# Review of antibody Fv variants against a Bacteroidales winged helix-turn-helix protein

The target is a winged helix-turn-helix domain-containing protein from Bacteroidales: MLKNDIGINAGVIWQILSEQEQLSLREIGELTNYKDVMIFYALGWLAREHKIKFLIREDITYVELVNSFNERYY

The starting antibody Fv, numbered sequentially along each chain, is: VH: EVQLVQSGAEVKKPGESLKISCKGSGYSFEFYLIGWVRQMPGKGLEWMGMIFPLSGITRYSPSFQGQVTISADKSITTAYLQWSSLKASDTAMYYCAREWTRRSSRTVDPWGQGTLVTVSS VL: DIVMTQTPLSSPVTLGQPASISCRSSQSLLDSRGDNLLSWLQQRPGQPPRLLIYKASNRDSGVPDRFSGSGAGTDFTLKISRVEAEDVGVYYCMQILQVPYTFGGGTKVEIK

Predicted complex (target, then binder):
């Protein structure tokens, strides 16, 4: 696969996260229709750029943006 | 302002095809789910299915699977609901709504104004 | 499919008096994030549905504070503390935990 495709997919996932705030790995697959391997490559890209963090809750992995502001912040 | 504006009322005969539209504005259309809801005259609300415009992935209620087609054209921020062959029982009000939102606001809003479809012989 | 059962079917109310609407789901609406994925919708006569309450208890922007939602798991309640003439309409609960999304049968609130 082409490195450019990984970067494009990372950009798409990043945009979705900026609108949806937090997504599980399954939800990312459902929304993008990307194969699992392509999701992991794209998430690796975003993690390297320090744009995302991972959270595990009840054995489910969630992804969200780094430095998302609290919705209650004034 | 976030809006969903639907196409106008339709009067059709059984067997005719129909495609109604739902145009979104004021937000990043392709990154939110759009759902379709039927309300038969004098009845409650029935979820028909949804689409994620970015990917084109659709999900249907079992009751509507194979009965309608949901689609979207993200370049004009529009979702569609279509029938290949209408029945009199398709007479209803049809709403679109934006679904499946941010963690902080899991909501079903806004709603379109509705499209009345009347199918009579 | 998750079955949503609303009671009462009709709630005639004197102006200024409270109204209470119950919604029961056939299974828990609690998601893995800890949110109860239950919405309350208002449909005024001749109008599209309008979101009132999301995640069981959060009022949508612009919704008067006389509307409140409560409950968790399988049992949820919408209360209107003082019914006004503009509150006439049909109220629906809706679960958005899993596809197919499903609605309660509706509760008609009207002034007697």

All structures here are computed rather than measured, so read every effect on binding as a prediction.

Round 1. With methionine in place of heavy-chain Phe52 and isoleucine in place of light-chain Ser32, the binder's predicted hold on the target loosens. In the starting design, the first baseline, Phe52 in CDR-H2 rests against target Ile16 and Leu31, and Ser32 in CDR-L1 hydrogen-bonds to target Tyr62. The variant lacks both the ring and the hydroxyl and cannot be placed reliably on the target; either loss could be responsible.

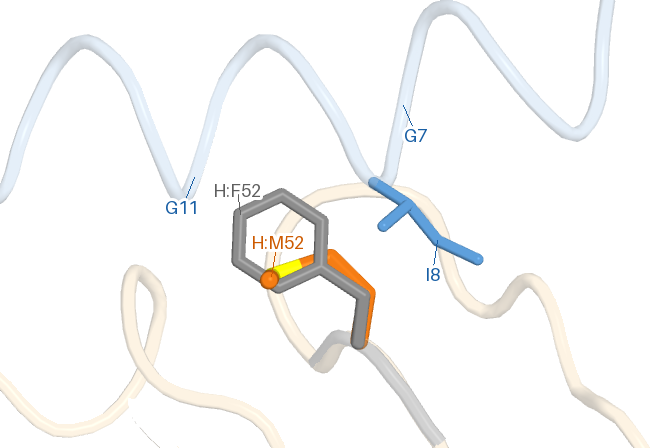
Methionine (orange) in place of heavy-chain Phe52 (gray), with target Gly7, Ile8 and Gly11 (blue) and the old binder laid onto the new pose. Only one of the repeated predictions is pictured each time, with dashes for its possible hydrogen bonds; the text goes by what most predictions agree on, which may be fewer bonds.

Round 2. With serine in place of light-chain Arg33, the binder is expected to bind less well. This CDR-L1 arginine hydrogen-bonds to the backbone and side chain of target Gln22, forms a salt bridge with Glu27 and lies against Tyr62. Serine has neither its reach nor its charge, which may be why no dependable binding mode emerges.

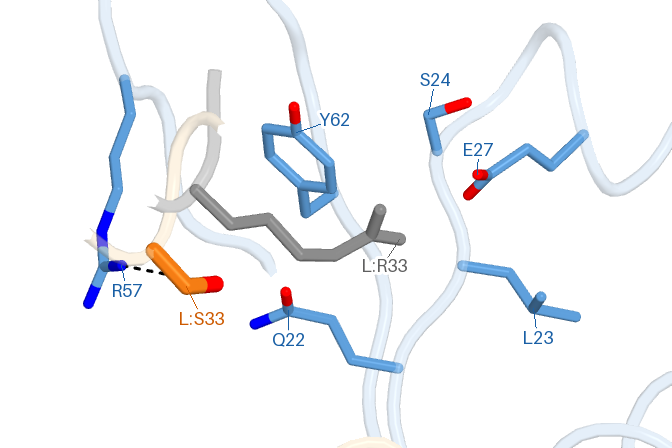
Serine in place of light-chain Arg33, with target Gln22, Glu27, Arg57 and Tyr62.

Round 3. For tyrosine in place of heavy-chain Arg102 and tryptophan in place of heavy-chain Arg103, affinity is estimated to be lower than the baseline's. In CDR-H3, Arg102 touches target Gln20 and pairs with Glu21, while Arg103 meets target Gln22 near the like-charged Arg57. Losing the salt bridge or adding bulky rings may outweigh any relief from repulsion, though the new pose is too uncertain to tell.

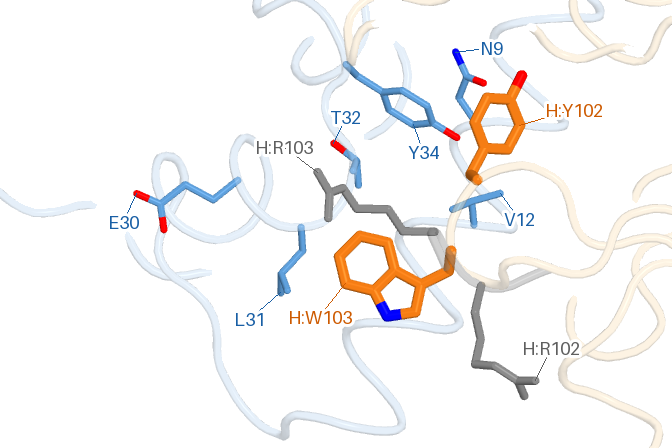
Tyrosine and tryptophan in place of heavy-chain Arg102 and Arg103, with target Asn9, Val12, Leu31 and Tyr34 and the old binder laid onto the new pose.

Round 4. The complex bearing leucine in place of heavy-chain Tyr32 is predicted to be looser than the baseline. This CDR-H1 tyrosine lies against Glu19, on a target helix, and hydrogen-bonds to it. Leucine cannot make that bond, and the variant finds no convincing placement, suggesting that this baseline relies on the contact.

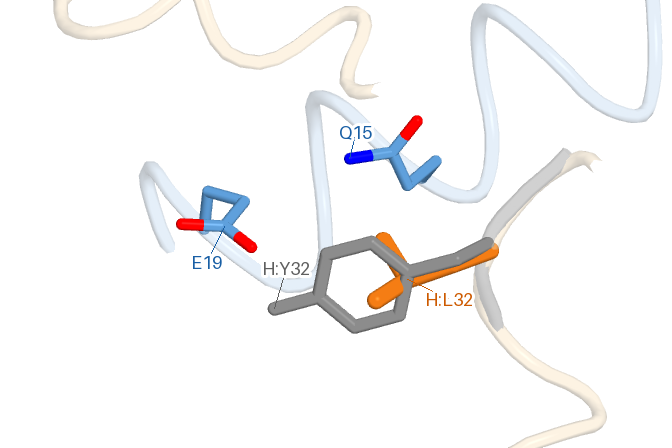
Leucine in place of heavy-chain Tyr32, with target Gln15 and Glu19 and the old binder superposed on the new pose.

Round 5. The computed verdict on tyrosine in place of both heavy-chain Arg103 and light-chain Arg33 is weaker binding. Both arginines contact target Gln22, and the light-chain one also pairs with target Glu27. Removing positive charge beside this acidic surface may be the cost, but the new contacts are uncertain and the two effects cannot be separated.

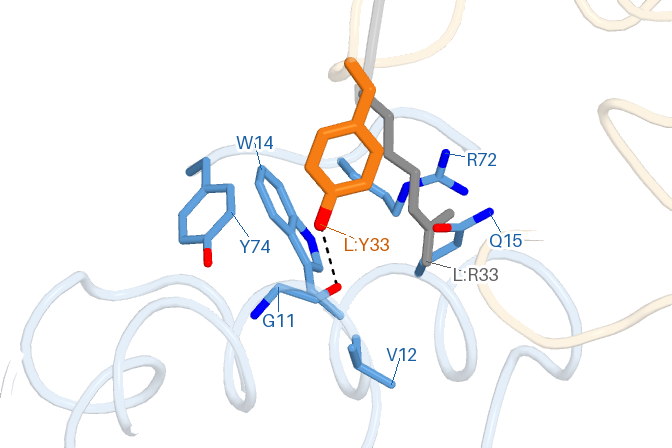
Tyrosine in place of light-chain Arg33, with target Val12, Trp14, Gln15 and Tyr74 and the old binder laid onto the new pose.

Round 6. With phenylalanine in place of heavy-chain Ser104, the modeled hold on the target loosens. Ser104, in CDR-H3, hydrogen-bonds to Glu21 in a target loop. A large nonpolar ring is probably a poor substitute for a hydroxyl beside that carboxylate, although there is no trustworthy pose to confirm it.

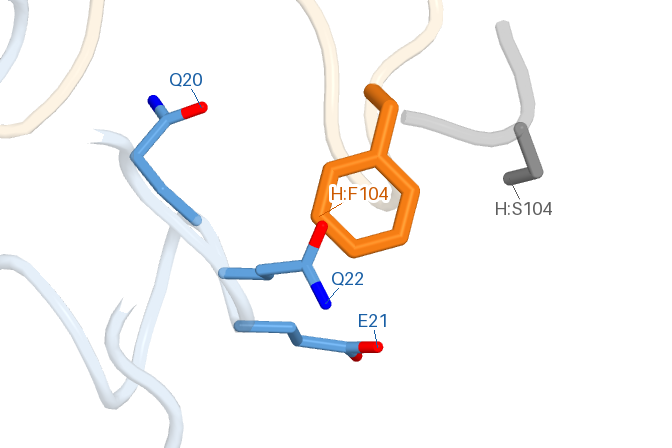
Phenylalanine in place of heavy-chain Ser104, with target Gln20, Glu21 and Gln22 and the old binder superposed on the new pose.

Round 7. With histidine in place of heavy-chain Leu54 and leucine in place of heavy-chain Thr101, the binder is expected to bind far better. In CDR-H2, position 54 shifts its contact from target Ile16 to Val12. In CDR-H3, Thr101 only grazes target Gln20, whereas Leu101 hydrogen-bonds to it through its own backbone and nestles against target Leu23 and Leu31. Heavy-chain Arg102 gains hydrogen bonds to target Glu19 and Gln20, and light-chain Ser32 reaches target Glu58, while the salt bridges to target Glu21 and Glu27 are lost. Burying leucine among leucines is a plausible source of the gain, but neither change is tested alone. Both enter the baseline.

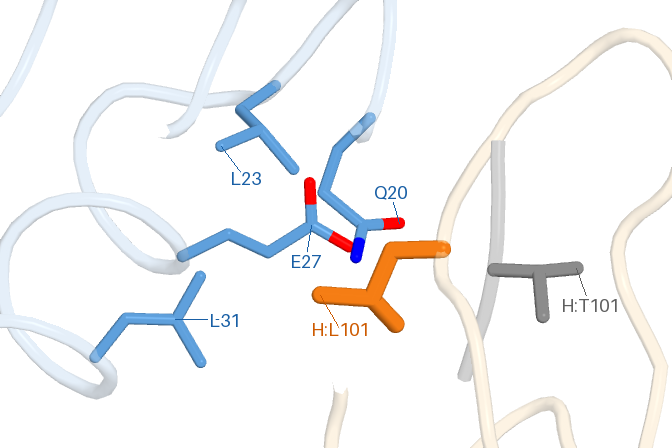
Leucine in place of heavy-chain Thr101, with target Gln20, Leu23, Glu27 and Leu31.

Round 8. With phenylalanine in place of light-chain Arg33, estimated affinity falls below the new baseline's. Arginine hydrogen-bonds to target Gln22 and touches Tyr62; the ring spreads across target Gln22, Leu55, Arg57 and Tyr62 without a hydrogen bond. Broader packing apparently does not make up for a charged, polar tip.

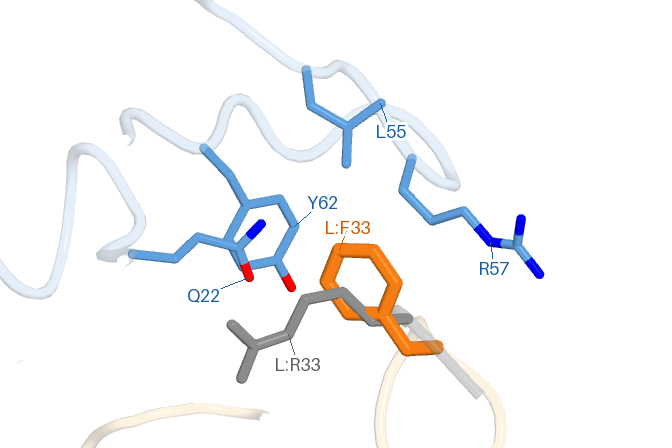
Phenylalanine in place of light-chain Arg33, with target Gln22, Leu55, Arg57 and Tyr62.

Round 9. The complex bearing valine in place of heavy-chain Ile57 is predicted to be tighter, and it becomes the baseline. Either side chain at this CDR-H2 position sits against target Asn33, so the contacts do not explain the gain. A smaller residue may simply fit better beside that polar loop.

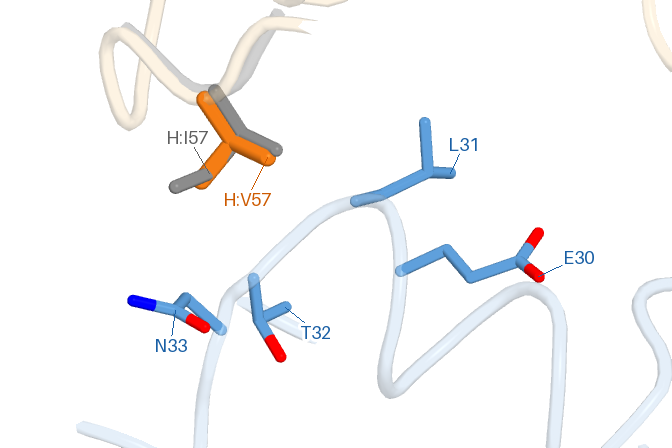
Valine in place of heavy-chain Ile57, with target Glu30, Leu31, Thr32 and Asn33.

Round 10. The computed verdict on methionine in place of heavy-chain Leu33 is that binding stays about level. Both give CDR-H1 a hydrophobic contact with target Leu31 and seem to serve equally well. Heavy-chain Arg102 loses its packing against target Glu19 at no evident cost. The baseline keeps leucine.

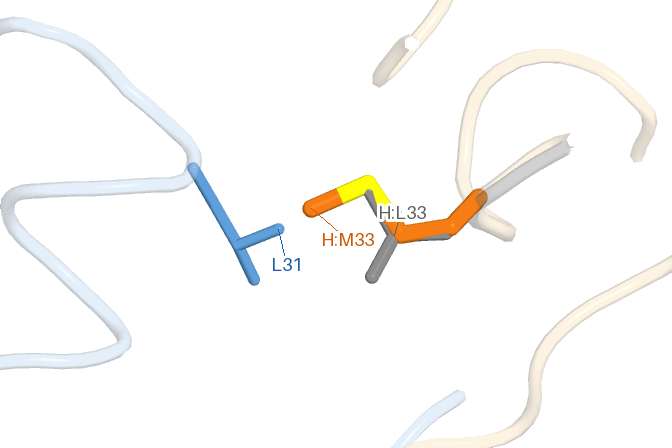
Methionine in place of heavy-chain Leu33, with target Leu31.

Round 11. With aspartate in place of heavy-chain Ser28 and proline in place of heavy-chain Tyr32, the predicted hold is essentially unchanged. Both original residues hydrogen-bond to target Glu19; aspartate instead puts a like charge beside it, and proline merely brushes target Gln20. Some packing elsewhere also goes, including that against target Val12 and Thr32. However, heavy-chain Trp100 now meets target Glu19 and Gln20, and heavy-chain Arg102 forms a salt bridge with that glutamate. This may supply compensation that is missing in round 4. Neither change is kept.

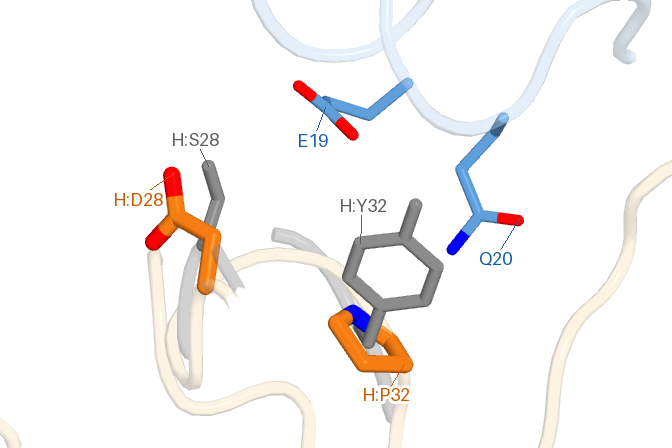
Aspartate and proline in place of heavy-chain Ser28 and Tyr32, with target Glu19 and Gln20.

Round 12. With tyrosine in place of light-chain Arg33, the binder is expected to bind less well. Tyrosine preserves the hydrogen bond to target Gln22 and the contacts with Arg57 and Tyr62, so those alone seem insufficient. Elsewhere, heavy-chain Arg106 loses a salt bridge with target Glu27, and heavy-chain Arg102 and light-chain Ser32 lose packing against target Glu19 and Glu58, respectively. Arginine's charge or flexibility may support the surrounding interface.

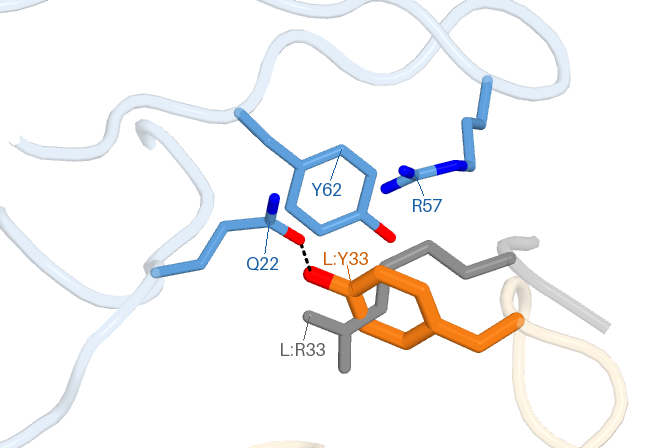
Tyrosine in place of light-chain Arg33, with target Gln22, Arg57 and Tyr62.

Round 13. For glutamine in place of heavy-chain Arg102 and leucine in place of light-chain Arg33, affinity is estimated to be lower than the baseline's. Glutamine reproduces the arginine's contacts with target Glu19, Gln20 and Glu21. Leucine stays against target Arg57 and Tyr62 but gives up the hydrogen bond to Gln22. That points toward the light-chain change, although each removes a positive charge and either could contribute.

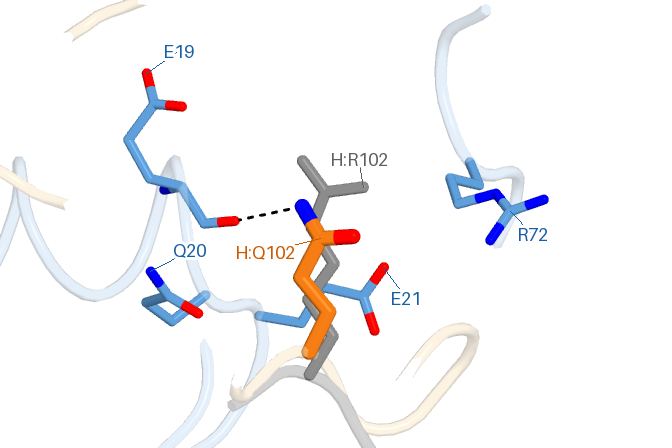
Glutamine in place of heavy-chain Arg102, with target Glu19, Gln20, Glu21 and Arg72.

Round 14. The complex bearing serine in place of heavy-chain Trp100 is predicted to be tighter, and the change is carried forward. This CDR-H3 tryptophan lies against target Glu27 and Leu31 in the starting design, but in the current baseline it only skims target Gln20, as does serine. The backbone of heavy-chain Arg103 gains a hydrogen bond to target Glu21, while heavy-chain Arg102 loses packing against target Glu19. The benefit is probably indirect, with less bulk letting the loop settle.

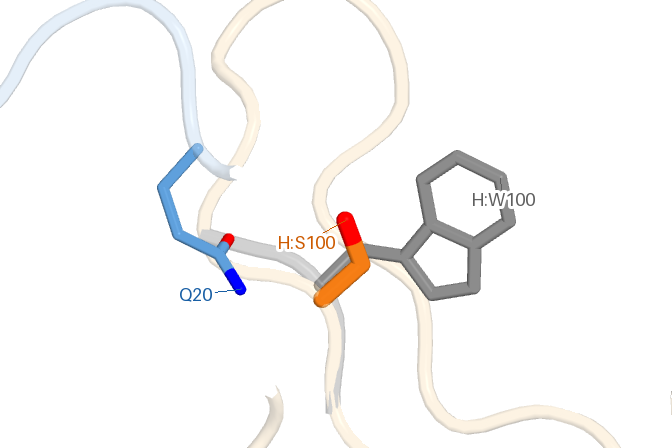
Serine in place of heavy-chain Trp100, with target Gln20.

Round 15. The computed verdict on leucine in place of heavy-chain Val57 is weaker binding. Leucine keeps the contact with target Asn33 and extends to Glu30, but heavy-chain Ser55 no longer rests against target Thr32. Since isoleucine also trails valine, the likely lesson is that extra bulk fits poorly here.

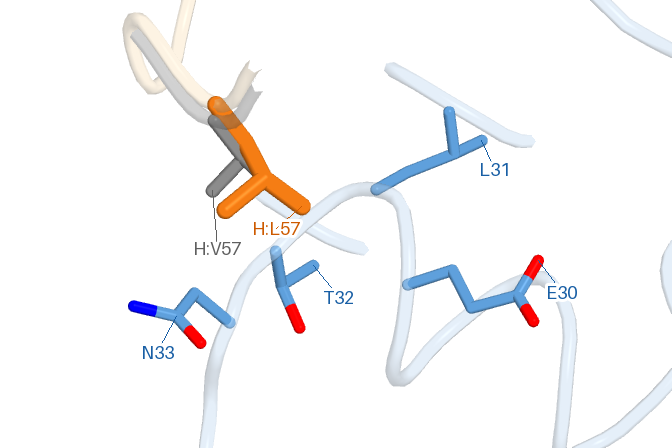
Leucine in place of heavy-chain Val57, with target Glu30, Leu31, Thr32 and Asn33.

Round 16. With tryptophan in place of heavy-chain Phe31, the modeled hold on the target loosens. Both residues, in CDR-H1, cover target Gln15, Ile16 and Glu19 and make a backbone hydrogen bond to Gln20, and tryptophan also reaches target Val12. The contacts do not account for the decline; the larger ring may sit less comfortably along the helix.

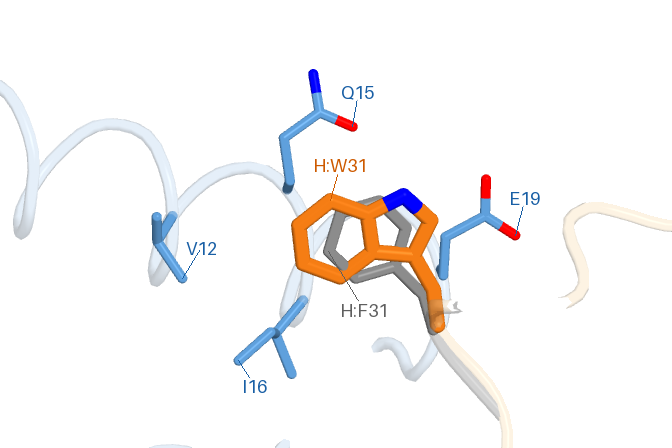
Tryptophan in place of heavy-chain Phe31, with target Val12, Gln15, Ile16 and Glu19.

Round 17. With threonine in place of heavy-chain Val57, the binder is expected to bind about equally well. Threonine trades the contact with target Asn33 for a hydrogen bond to the backbone of target Glu30 and packing against Leu31. It shares valine's compact, branched shape, which suggests that size matters more than polarity here. Valine stays.

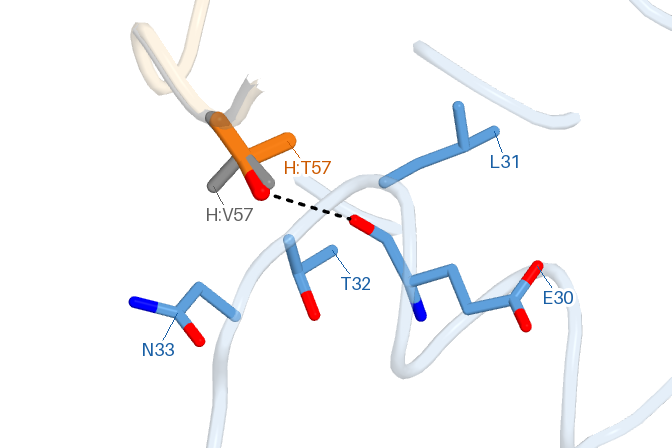
Threonine in place of heavy-chain Val57, with target Glu30, Leu31, Thr32 and Asn33.

Round 18. With alanine in place of heavy-chain Asp109, estimated affinity is close to the baseline's. Neither residue at this CDR-H3 position makes lasting contact with the target, which probably explains why removing the charge matters little. The change is not kept.

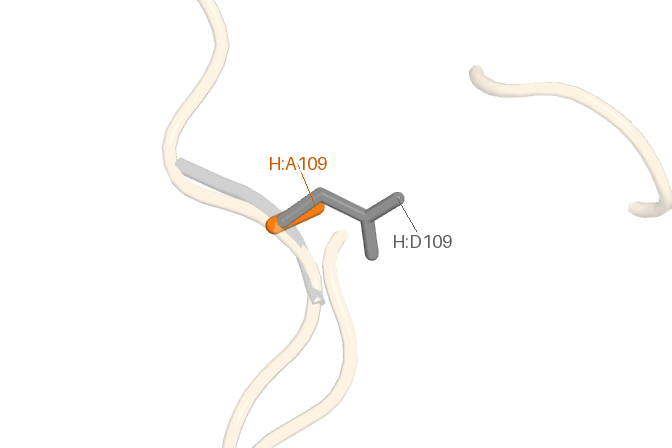
Alanine in place of heavy-chain Asp109, with no target residue near enough to be drawn.

The best design overall is the baseline set in round 14. Its heavy chain carries histidine in place of Leu54, valine in place of Ile57, serine in place of Trp100 and leucine in place of Thr101, and its light chain is unchanged. It is predicted to bind far better than the starting design, with a confidently modeled interface.

Its sequence is: VH: EVQLVQSGAEVKKPGESLKISCKGSGYSFEFYLIGWVRQMPGKGLEWMGMIFPHSGVTRYSPSFQGQVTISADKSITTAYLQWSSLKASDTAMYYCARESLRRSSRTVDPWGQGTLVTVSS VL: DIVMTQTPLSSPVTLGQPASISCRSSQSLLDSRGDNLLSWLQQRPGQPPRLLIYKASNRDSGVPDRFSGSGAGTDFTLKISRVEAEDVGVYYCMQILQVPYTFGGGTKVEIK

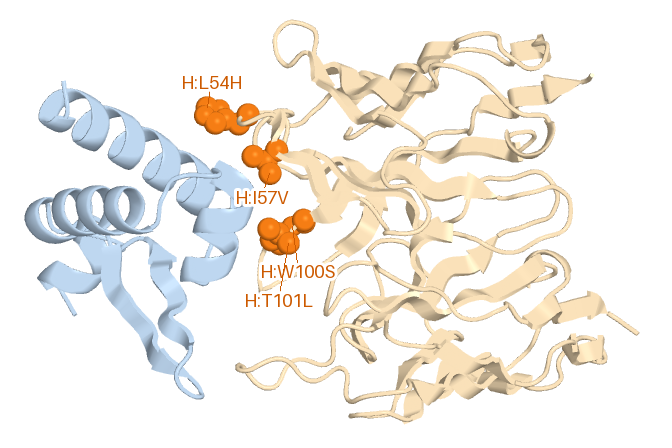
The whole final complex, with the target pale blue, the binder pale orange and the side chains that differ from the start as orange spheres.

The predictions favor a binder that covers the target's hydrophobic patch with moderately sized nonpolar side chains. Heavy-chain Leu33, Phe52 and Leu101 converge on target Leu31, with Leu101 also reaching target Leu23, while heavy-chain Phe31 and His54 lie along the helix bearing target Val12 and Ile16. The largest predicted gain belongs to His54 and Leu101 as a pair. Nearby, the models prefer small residues: valine or threonine at heavy-chain 57, and serine over tryptophan at heavy-chain 100.

Around that patch, they favor polar partners for target Glu19 through Gln22. Heavy-chain residues 101 to 104 supply backbone hydrogen bonds, and the side chains of heavy-chain Arg102 and Ser104 engage target Glu21. Light-chain Ser32 bonds to target Tyr62, and light-chain Arg33, which bonds to target Gln22, outperforms every replacement tried. Heavy-chain Tyr32 bonds to target Glu19 and appears dispensable only when other residues take over.

The predictions argue against removing the charge at light-chain 33, enlarging heavy-chain Phe31 or Val57, and the aromatic changes tried at heavy-chain 102 to 104. Several variants touch more of the target and still have lower predicted affinity, so added contact alone is a poor reason to keep a change.